Side-chain replacements in a minibinder against a Rhodobacterales DUF1801 protein

Target, a DUF1801 domain-containing protein or a domain of one: MIAFAGHDAYLATRPAAQQVALSDLRTRIARIIPQAEEVISYAMPGFRLGRRVIAGYAGFARNCGYYPHSGKILPQFAAELTAAGFRFTPGALQFTPDHPIPDDLLARLIAARLAEADAHP

Starting design, an 88-residue minibinder: SKSRKEALELIEELRKILEKLRKEAKKAEKKAKGDKKKELEDIIEDLQNAIDRQAAIVKDNFEDGKPILKEALKEIKKMLKEFIKQIR

A model of the two together, with the target as the first chain:
Amino acid sequence: MIAFAGHDAYLATRPAAQQVALSDLRTRIARIIPQAEEVISYAMPGFRLGRRVIAGYAGFARNCGYYPHSGKILPQFAAELTAAGFRFTPGALQFTPDHPIPDDLLARLIAARLAEADAHP
Amino acid sequence: SKSRKEALELIEELRKILEKLRKEAKKAEKKAKGDKKKELEDIIEDLQNAIDRQAAIVKDNFEDGKPILKEALKEIKKMLKEFIKQIR
Repeated sequence: MIAFAGHDAYLATRPAAQQVALSDLRTRIARIIPQAEEVISYAMPGFRLGRRVIAGYAGFARNCGYYPHSGKILPQFAAELTAAGFRFTPGALQFTPDHPIPDDLLARLIAARLAEADAHP
Repeated sequence: SKSRKEALELIEELRKILEKLRKEAKKAEKKAKGDKKKELEDIIEDLQNAIDRQAAIVKDNFEDGKPILKEALKEIKKMLKEFIKQIR
């Protein structure tokens, strides 16, 4: 398995539909947290503010994942996520190129993670 | 199947690493103060989330995810070793 140098190197390994979907997600996250540094965290793309990774993503054969890097974020949204047809665990939100995370939901997920990080500096 | 067996073995390995992290975290709680304590708490949280994330990926995506999971496991073990070193 190859250690990725950055998000570009990671995305280049993905099937075309995932490259499009994950590149879109990358751009949307970067707009929401423009101060964040792109990192590779535990072998997957992430966005770091200071000492904390705030958001991450990856693509796999059956789905893509969004990772808030906290087990406390996705449960706050459980009813909405279920109603919208998303599968998730406390730390992993599954989506597909055909069923992406909506802009408003993504912004609220990141805002919740940022609020958590600010409460525990 | 063989793939399912490998996935279960990796989940068990991750559980054992989490158990060791929790034991070492109790030692750190007794020793660390101030900014060092916050640093160690961040490392603990980061490792716990990474372990839980890997377990979730294994359940649904083991074969495709196996190379990434193996690399992430190396990083988890490295970070745990560094954490243990810091609390001595």

Binder helices 2 and 3 and their connecting loop face a target surface of strands and loops. It offers nonpolar and aromatic side chains (Tyr42, Met44, Phe60, Tyr67), polar ones (Asn63, His69, Gln94) and basic ones (Arg51, Arg52, Arg87). All structures, and all gains or losses in binding, are computed rather than measured. Each variant is made from the working design, the best so far, and compared with it. Replacements are always in the binder.

1. The first variant combines p.Arg53His and p.Glu71Arg. Arg53, in helix 2, lies against target Met44 and Tyr67 and hydrogen-bonds to His69; Glu71, in helix 3, touches target Met1 and Ala43. There is reason to expect that the pair makes binding much weaker. No reliable complex emerges, so neither replacement can be singled out.

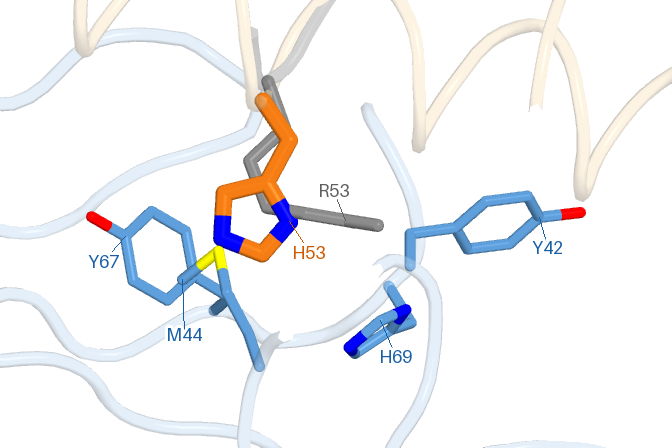
The p.Arg53His replacement beside target Tyr42, Met44, Tyr67 and His69, with the old side chain gray, the new one orange and target residues blue. Dashes in these pictures mark polar contacts in a single prediction; the text goes by what most predictions agree on, which may be fewer bonds.

2. Next come p.Asn49Ala, p.Ala50Gly and p.Asn61Val. In helix 2, Asn49 hydrogen-bonds to the target's His69 backbone and Ala50 touches its Tyr42. Asn61, in the loop, contacts target Phe60 and hydrogen-bonds to Asn63 and the Arg62 backbone. Predicted recognition is far poorer than in the working design. The binder's placement is uncertain, perhaps because neither Ala nor Val can make the side-chain hydrogen bonds of Asn.

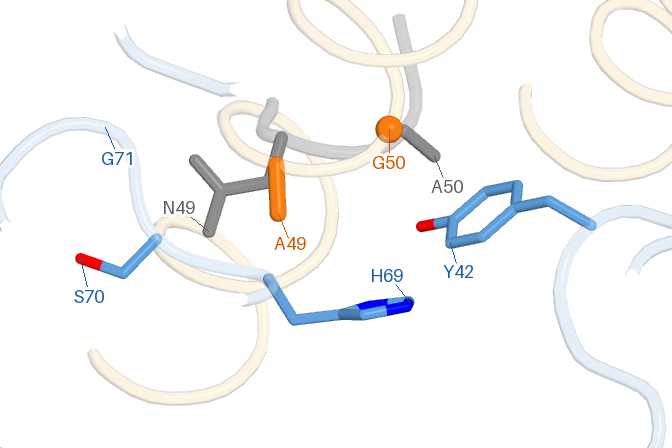
The p.Asn49Ala and p.Ala50Gly replacements near target Tyr42, His69 and Ser70.

3. Helix 3 receives p.Lys66Ser, p.Pro67Lys and p.Glu75Gln. Only Glu75 has steady contacts, resting on target Tyr42 and hydrogen-bonding to its backbone. The modelled effect on binding is unfavorable. Gln75 keeps those contacts and adds target Met1 and Ala43, and Lys67 reaches target Ile2, while binder Ile68 leaves target Met44. These contacts do not clearly explain the decline.

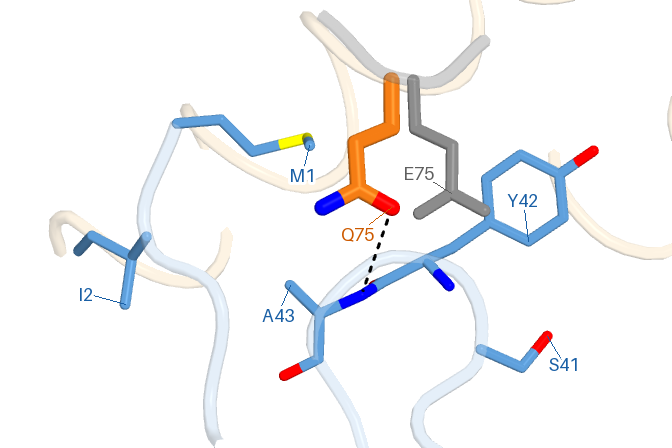
The p.Glu75Gln replacement near target Met1, Tyr42 and Ala43.

4. The replacement p.Asp64Gly alters a helix 3 residue that contacts target Phe60 and Ala61 and hydrogen-bonds to the Ala61 backbone. Binding is expected to become much weaker. Gly64 only grazes Phe60, and the hydrogen bond is gone, suggesting that Asp fastens the binder to this target loop.

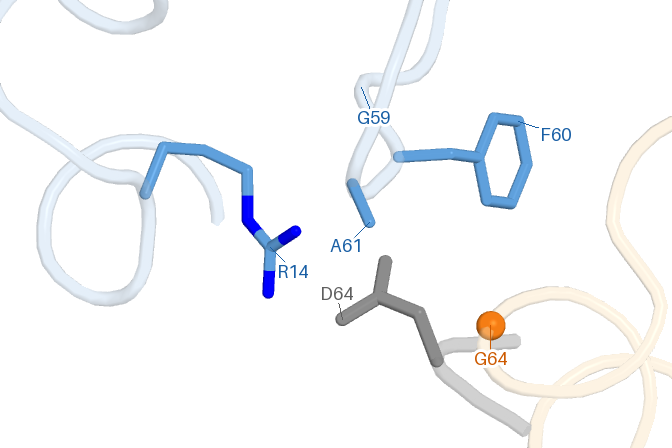
The p.Asp64Gly replacement near target Phe60 and Ala61.

5. With p.Arg53Tyr, a ring replaces the flexible chain that meets target Met44, Tyr67 and His69. Predicted recognition is far poorer than in the working design. Tyr53 touches all of these and target Tyr42, but lacks the hydrogen bond to His69. A rigid ring may fit poorly here despite its broad contact.

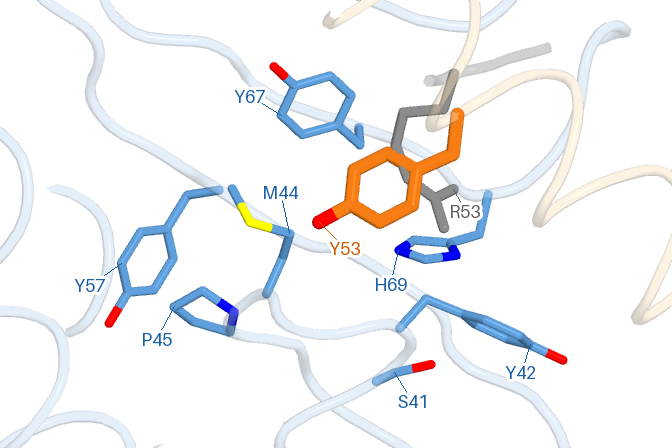
The p.Arg53Tyr replacement among target Tyr42, Met44, Tyr67 and His69.

6. This variant pairs p.Arg53Ile, at the same site, with p.Gly65Ala in helix 3, where Gly65 scarcely reaches target Phe60. The computed effect on binding is favorable, and the variant becomes the working design. Ile53 sits against target Tyr67 and His69 without the hydrogen bond, which is therefore dispensable in this combination, and Ala65 contacts Phe60. Compact nonpolar packing and the helix preference of Ala may both contribute.

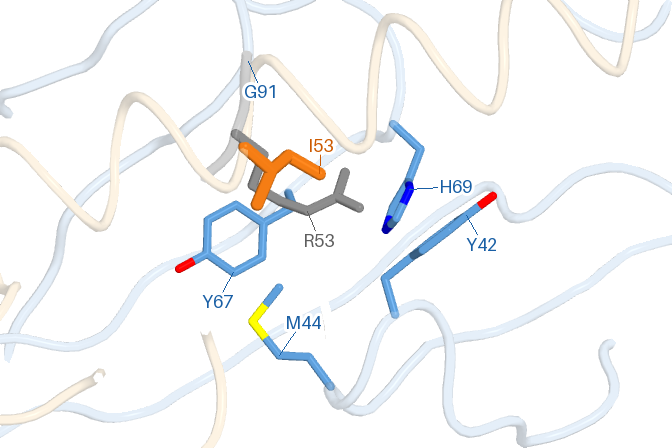
The p.Arg53Ile replacement among target Met44, Tyr67 and His69.

7. The replacement p.Glu75Lys reverses the charge of a residue that touches target Tyr42 and hydrogen-bonds to its backbone. There is reason to expect stronger binding, and Lys75 is carried forward. It has no steady target contact itself. However, binder Glu45 gains a salt bridge to target Arg51, Leu47 regains target Tyr42 and Ile53 reaches target Met44, while Asp42 loses target Arg52. The benefit may come indirectly, from a shift in how the helices sit.

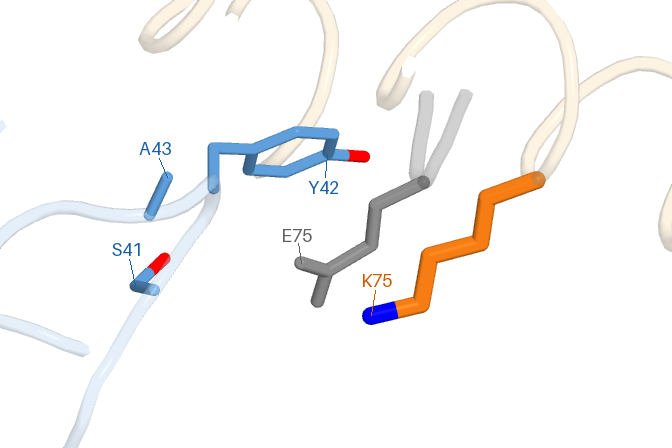
The p.Glu75Lys replacement near target Ser41, Tyr42 and Ala43.

8. Here p.Gly34Lys and p.Asp42Thr in helix 2 join p.Ile76Val in helix 3. Gly34 has no steady target contact, Asp42 forms a salt bridge with target Arg51, and Ile76 just brushes target Tyr42. Predicted recognition improves over the working design, and all three are retained. Val76 settles against Tyr42, Thr42 only skims Arg51, and Lys34 stays clear of the target. A closer fit or a steadier helix may outweigh the lost salt bridge, but the contributions cannot be separated.

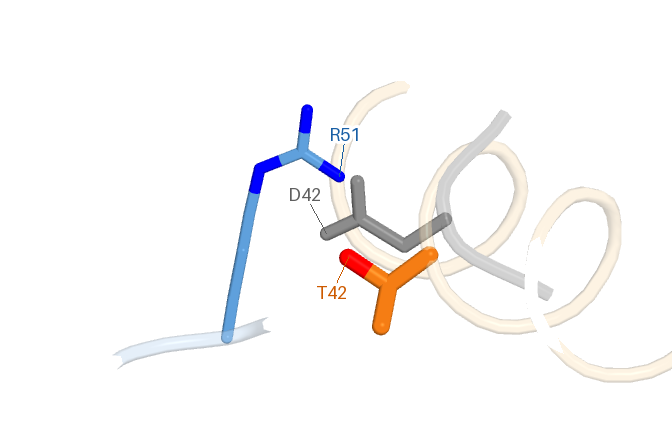
The p.Asp42Thr replacement beside target Arg51.

9. Helix 2 receives p.Leu47Asn and p.Asp60Leu. Leu47 rests on target Tyr42, and Asp60 forms a salt bridge with target Arg87 and a hydrogen bond with Gln94. The modelled effect on binding is strongly unfavorable. No dependable binding geometry is found, plausibly because each replacement mismatches its surroundings: an amide at a nonpolar contact, and a hydrocarbon facing polar partners.

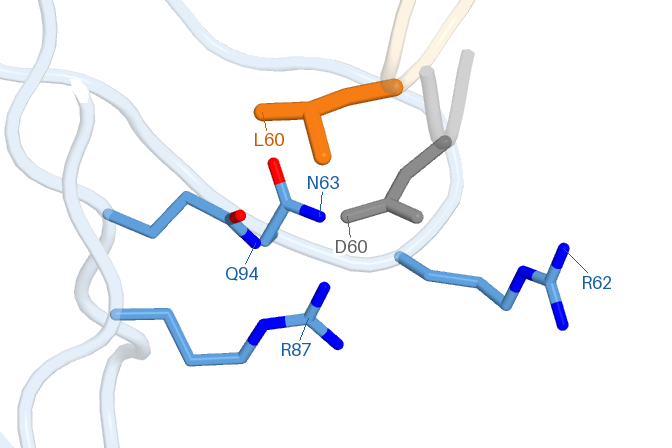
The p.Asp60Leu replacement near target Arg87 and Gln94.

10. The replacement p.Ala72Phe enlarges a helix 3 residue lying against target Tyr42. Binding is expected to be much weaker. Phe72 still touches Tyr42, but binder Val76 no longer does, suggesting that the added ring keeps the helix from approaching closely.

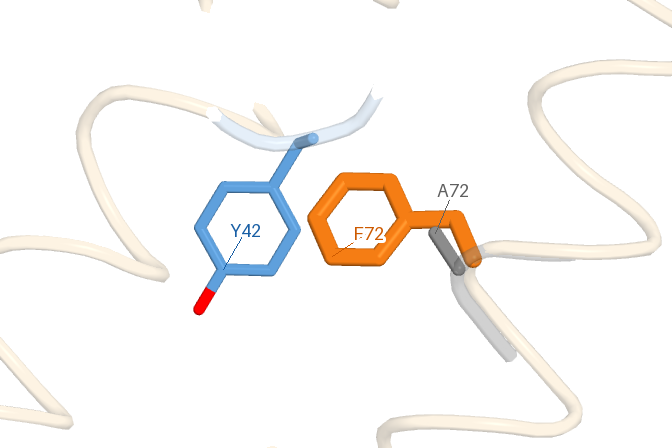
The p.Ala72Phe replacement beside target Tyr42.

11. This variant combines p.Asn49Ser, p.Asp64Phe and p.Ala72Phe. Asn49 and Asp64 hydrogen-bond to the target backbone at His69 and Ala61, respectively, and Ala72 meets target Tyr42. Predicted recognition is far poorer than in the working design. The complex cannot be modelled with confidence. Since Phe72 alone is costly, little can be inferred about the other two.

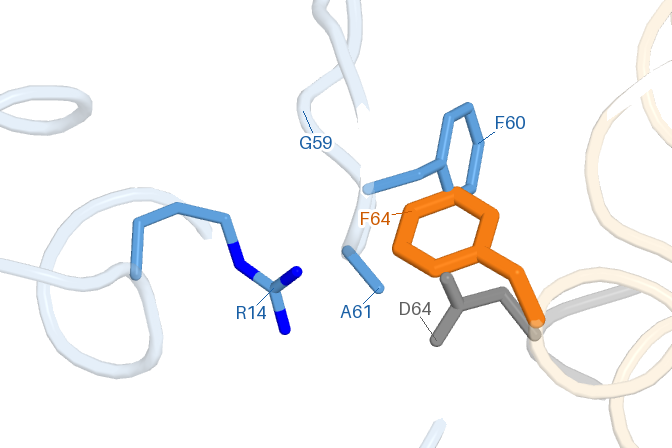
The p.Asp64Phe replacement near target Phe60 and Ala61, with the variant laid onto the working design's pose.

12. With p.Asp60Gly, the side chain that engages target Arg87 and Gln94 is removed. The computed effect on binding is unfavorable. Gly60 makes only slight contact with target Arg62, and binder Ile53 loses target His69. The missing salt bridge and hydrogen bond are the likely cause, although Gly may also loosen the helix.

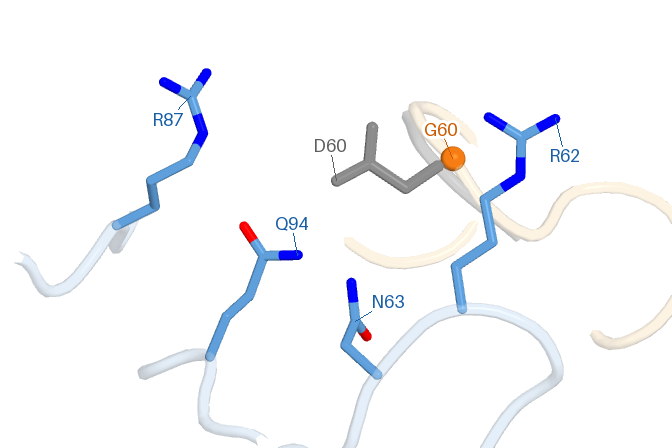
The p.Asp60Gly replacement near target Arg62, Arg87 and Gln94.

13. Helix 2 receives p.Asn49Tyr, p.Lys59His and p.Asp60Glu. Asn49 hydrogen-bonds to the target's His69 backbone, Lys59 grazes its Thr89, and Asp60 engages its Arg87 and Gln94. There is reason to expect much weaker binding. Tyr49 contacts target His69 and Ser70 without the hydrogen bond, and His59 has no steady partner. Glu60 keeps the salt bridge but bonds to target Asn63 instead of Gln94. Either altered hydrogen-bonding site could be responsible.

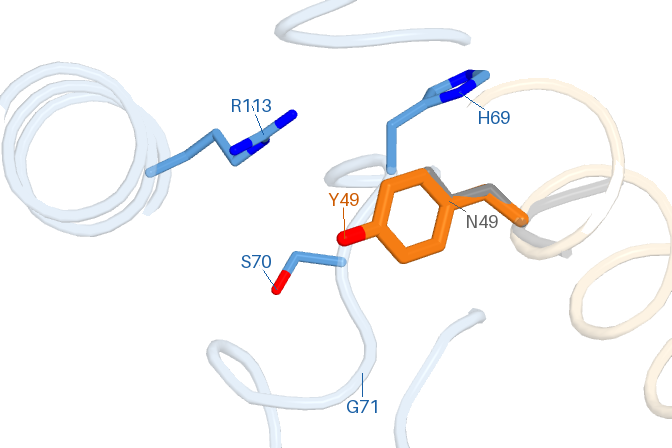
The p.Asn49Tyr replacement near target His69 and Ser70.

14. The replacement p.Asp64Met puts a nonpolar chain where Asp touches target Phe60 and hydrogen-bonds to the Ala61 backbone. Predicted recognition is far poorer than in the working design. Met64 keeps the Phe60 contact but not the bond, and binder Asp60 loses target Arg87 and Gln94. Together with the Gly64 result, this suggests that packing cannot substitute for the hydrogen bond.

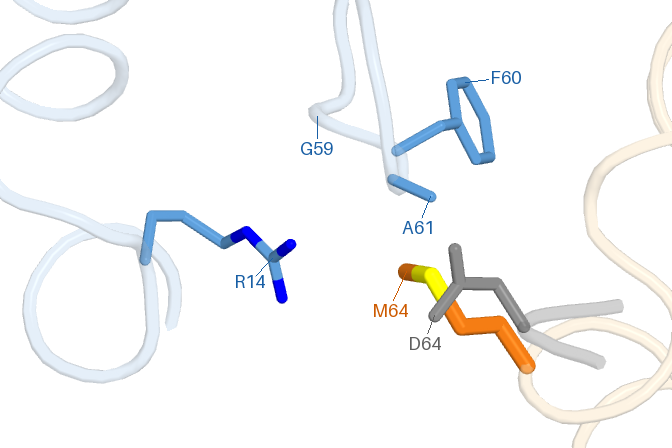
The p.Asp64Met replacement near target Phe60 and Ala61.

15. With p.Ala72Trp, an indole replaces the methyl group facing target Tyr42. The modelled effect on binding is strongly unfavorable. Trp72 touches Tyr42, but binder Val76 loses that contact and Ile68 leaves target Ala43. As with Phe72, the bulk probably props helix 3 away from the target.

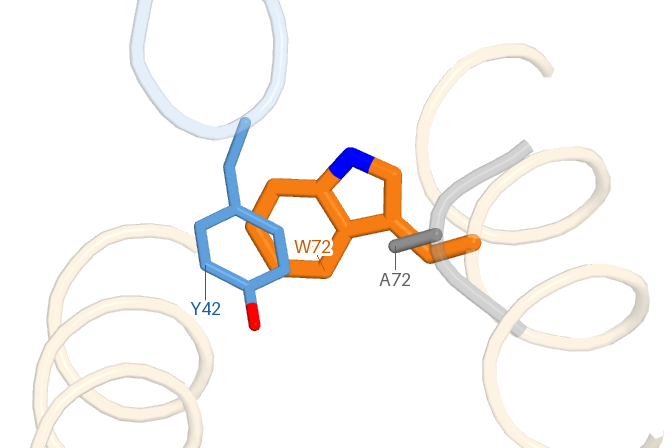
The p.Ala72Trp replacement beside target Tyr42.

16. This variant pairs p.Asp60Trp with p.Ala72Gly. Asp60 engages target Arg87 and Gln94, and Ala72 rests on target Tyr42. Binding is expected to be much weaker. Trp60 spreads across target Arg87, Phe88, Thr89, Ala92 and Gln94 without the salt bridge or hydrogen bond, and Gly72 hardly reaches Tyr42. The wider contact apparently fails to offset these losses, whose separate costs are unknown.

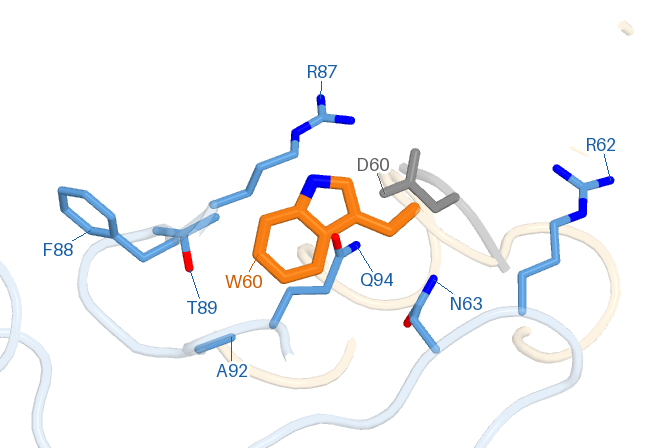
The p.Asp60Trp replacement near target Arg87, Thr89, Ala92 and Gln94.

The best design overall is variant 8, carrying p.Gly34Lys, p.Asp42Thr, p.Arg53Ile, p.Gly65Ala, p.Glu75Lys and p.Ile76Val. Its interface is confidently modelled, and its predicted binding is far better than that of the starting design.

Final design: SKSRKEALELIEELRKILEKLRKEAKKAEKKAKKDKKKELETIIEDLQNAIDIQAAIVKDNFEDAKPILKEALKKVKKMLKEFIKQIR

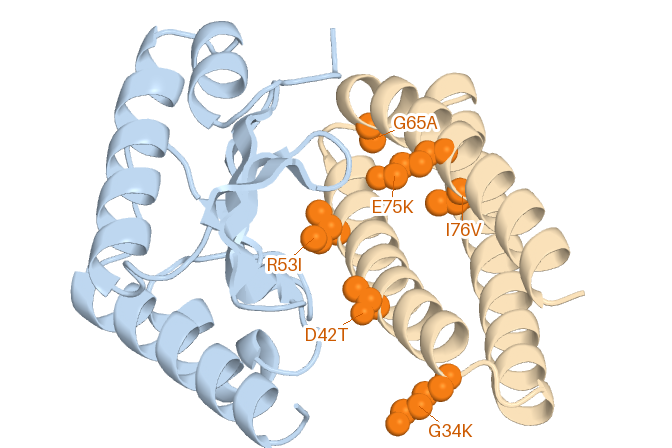
The whole final complex, with the target pale blue, the binder pale orange and side chains that differ from the start as orange spheres.

For this target, the predictions favor close nonpolar packing held in place by short polar side chains. Binder Leu47, Ala50, Ala72 and Val76 gather around target Tyr42, where position 72 should stay small. Binder Ile53 covers target Met44, Tyr67 and His69, while Ile57 and Ile68 meet target Phe60.

Among the binder's polar residues, the clearest support is for Asp64, bonded to the target's Ala61 backbone, and Asp60, paired with its Arg87 and Gln94. Asn49 and Asn61 also hydrogen-bond to the target backbone and appear worth keeping, although neither is tested alone. Binder Glu45, never replaced, forms salt bridges with target Arg51, Arg52 and Arg113. At binder position 75, Lys is favored over Glu despite making no steady contact.

The predictions argue against aromatic rings at binder positions 53 and 72, and against giving up the hydrogen bonds at 60 and 64, even for a side chain that touches more of the target.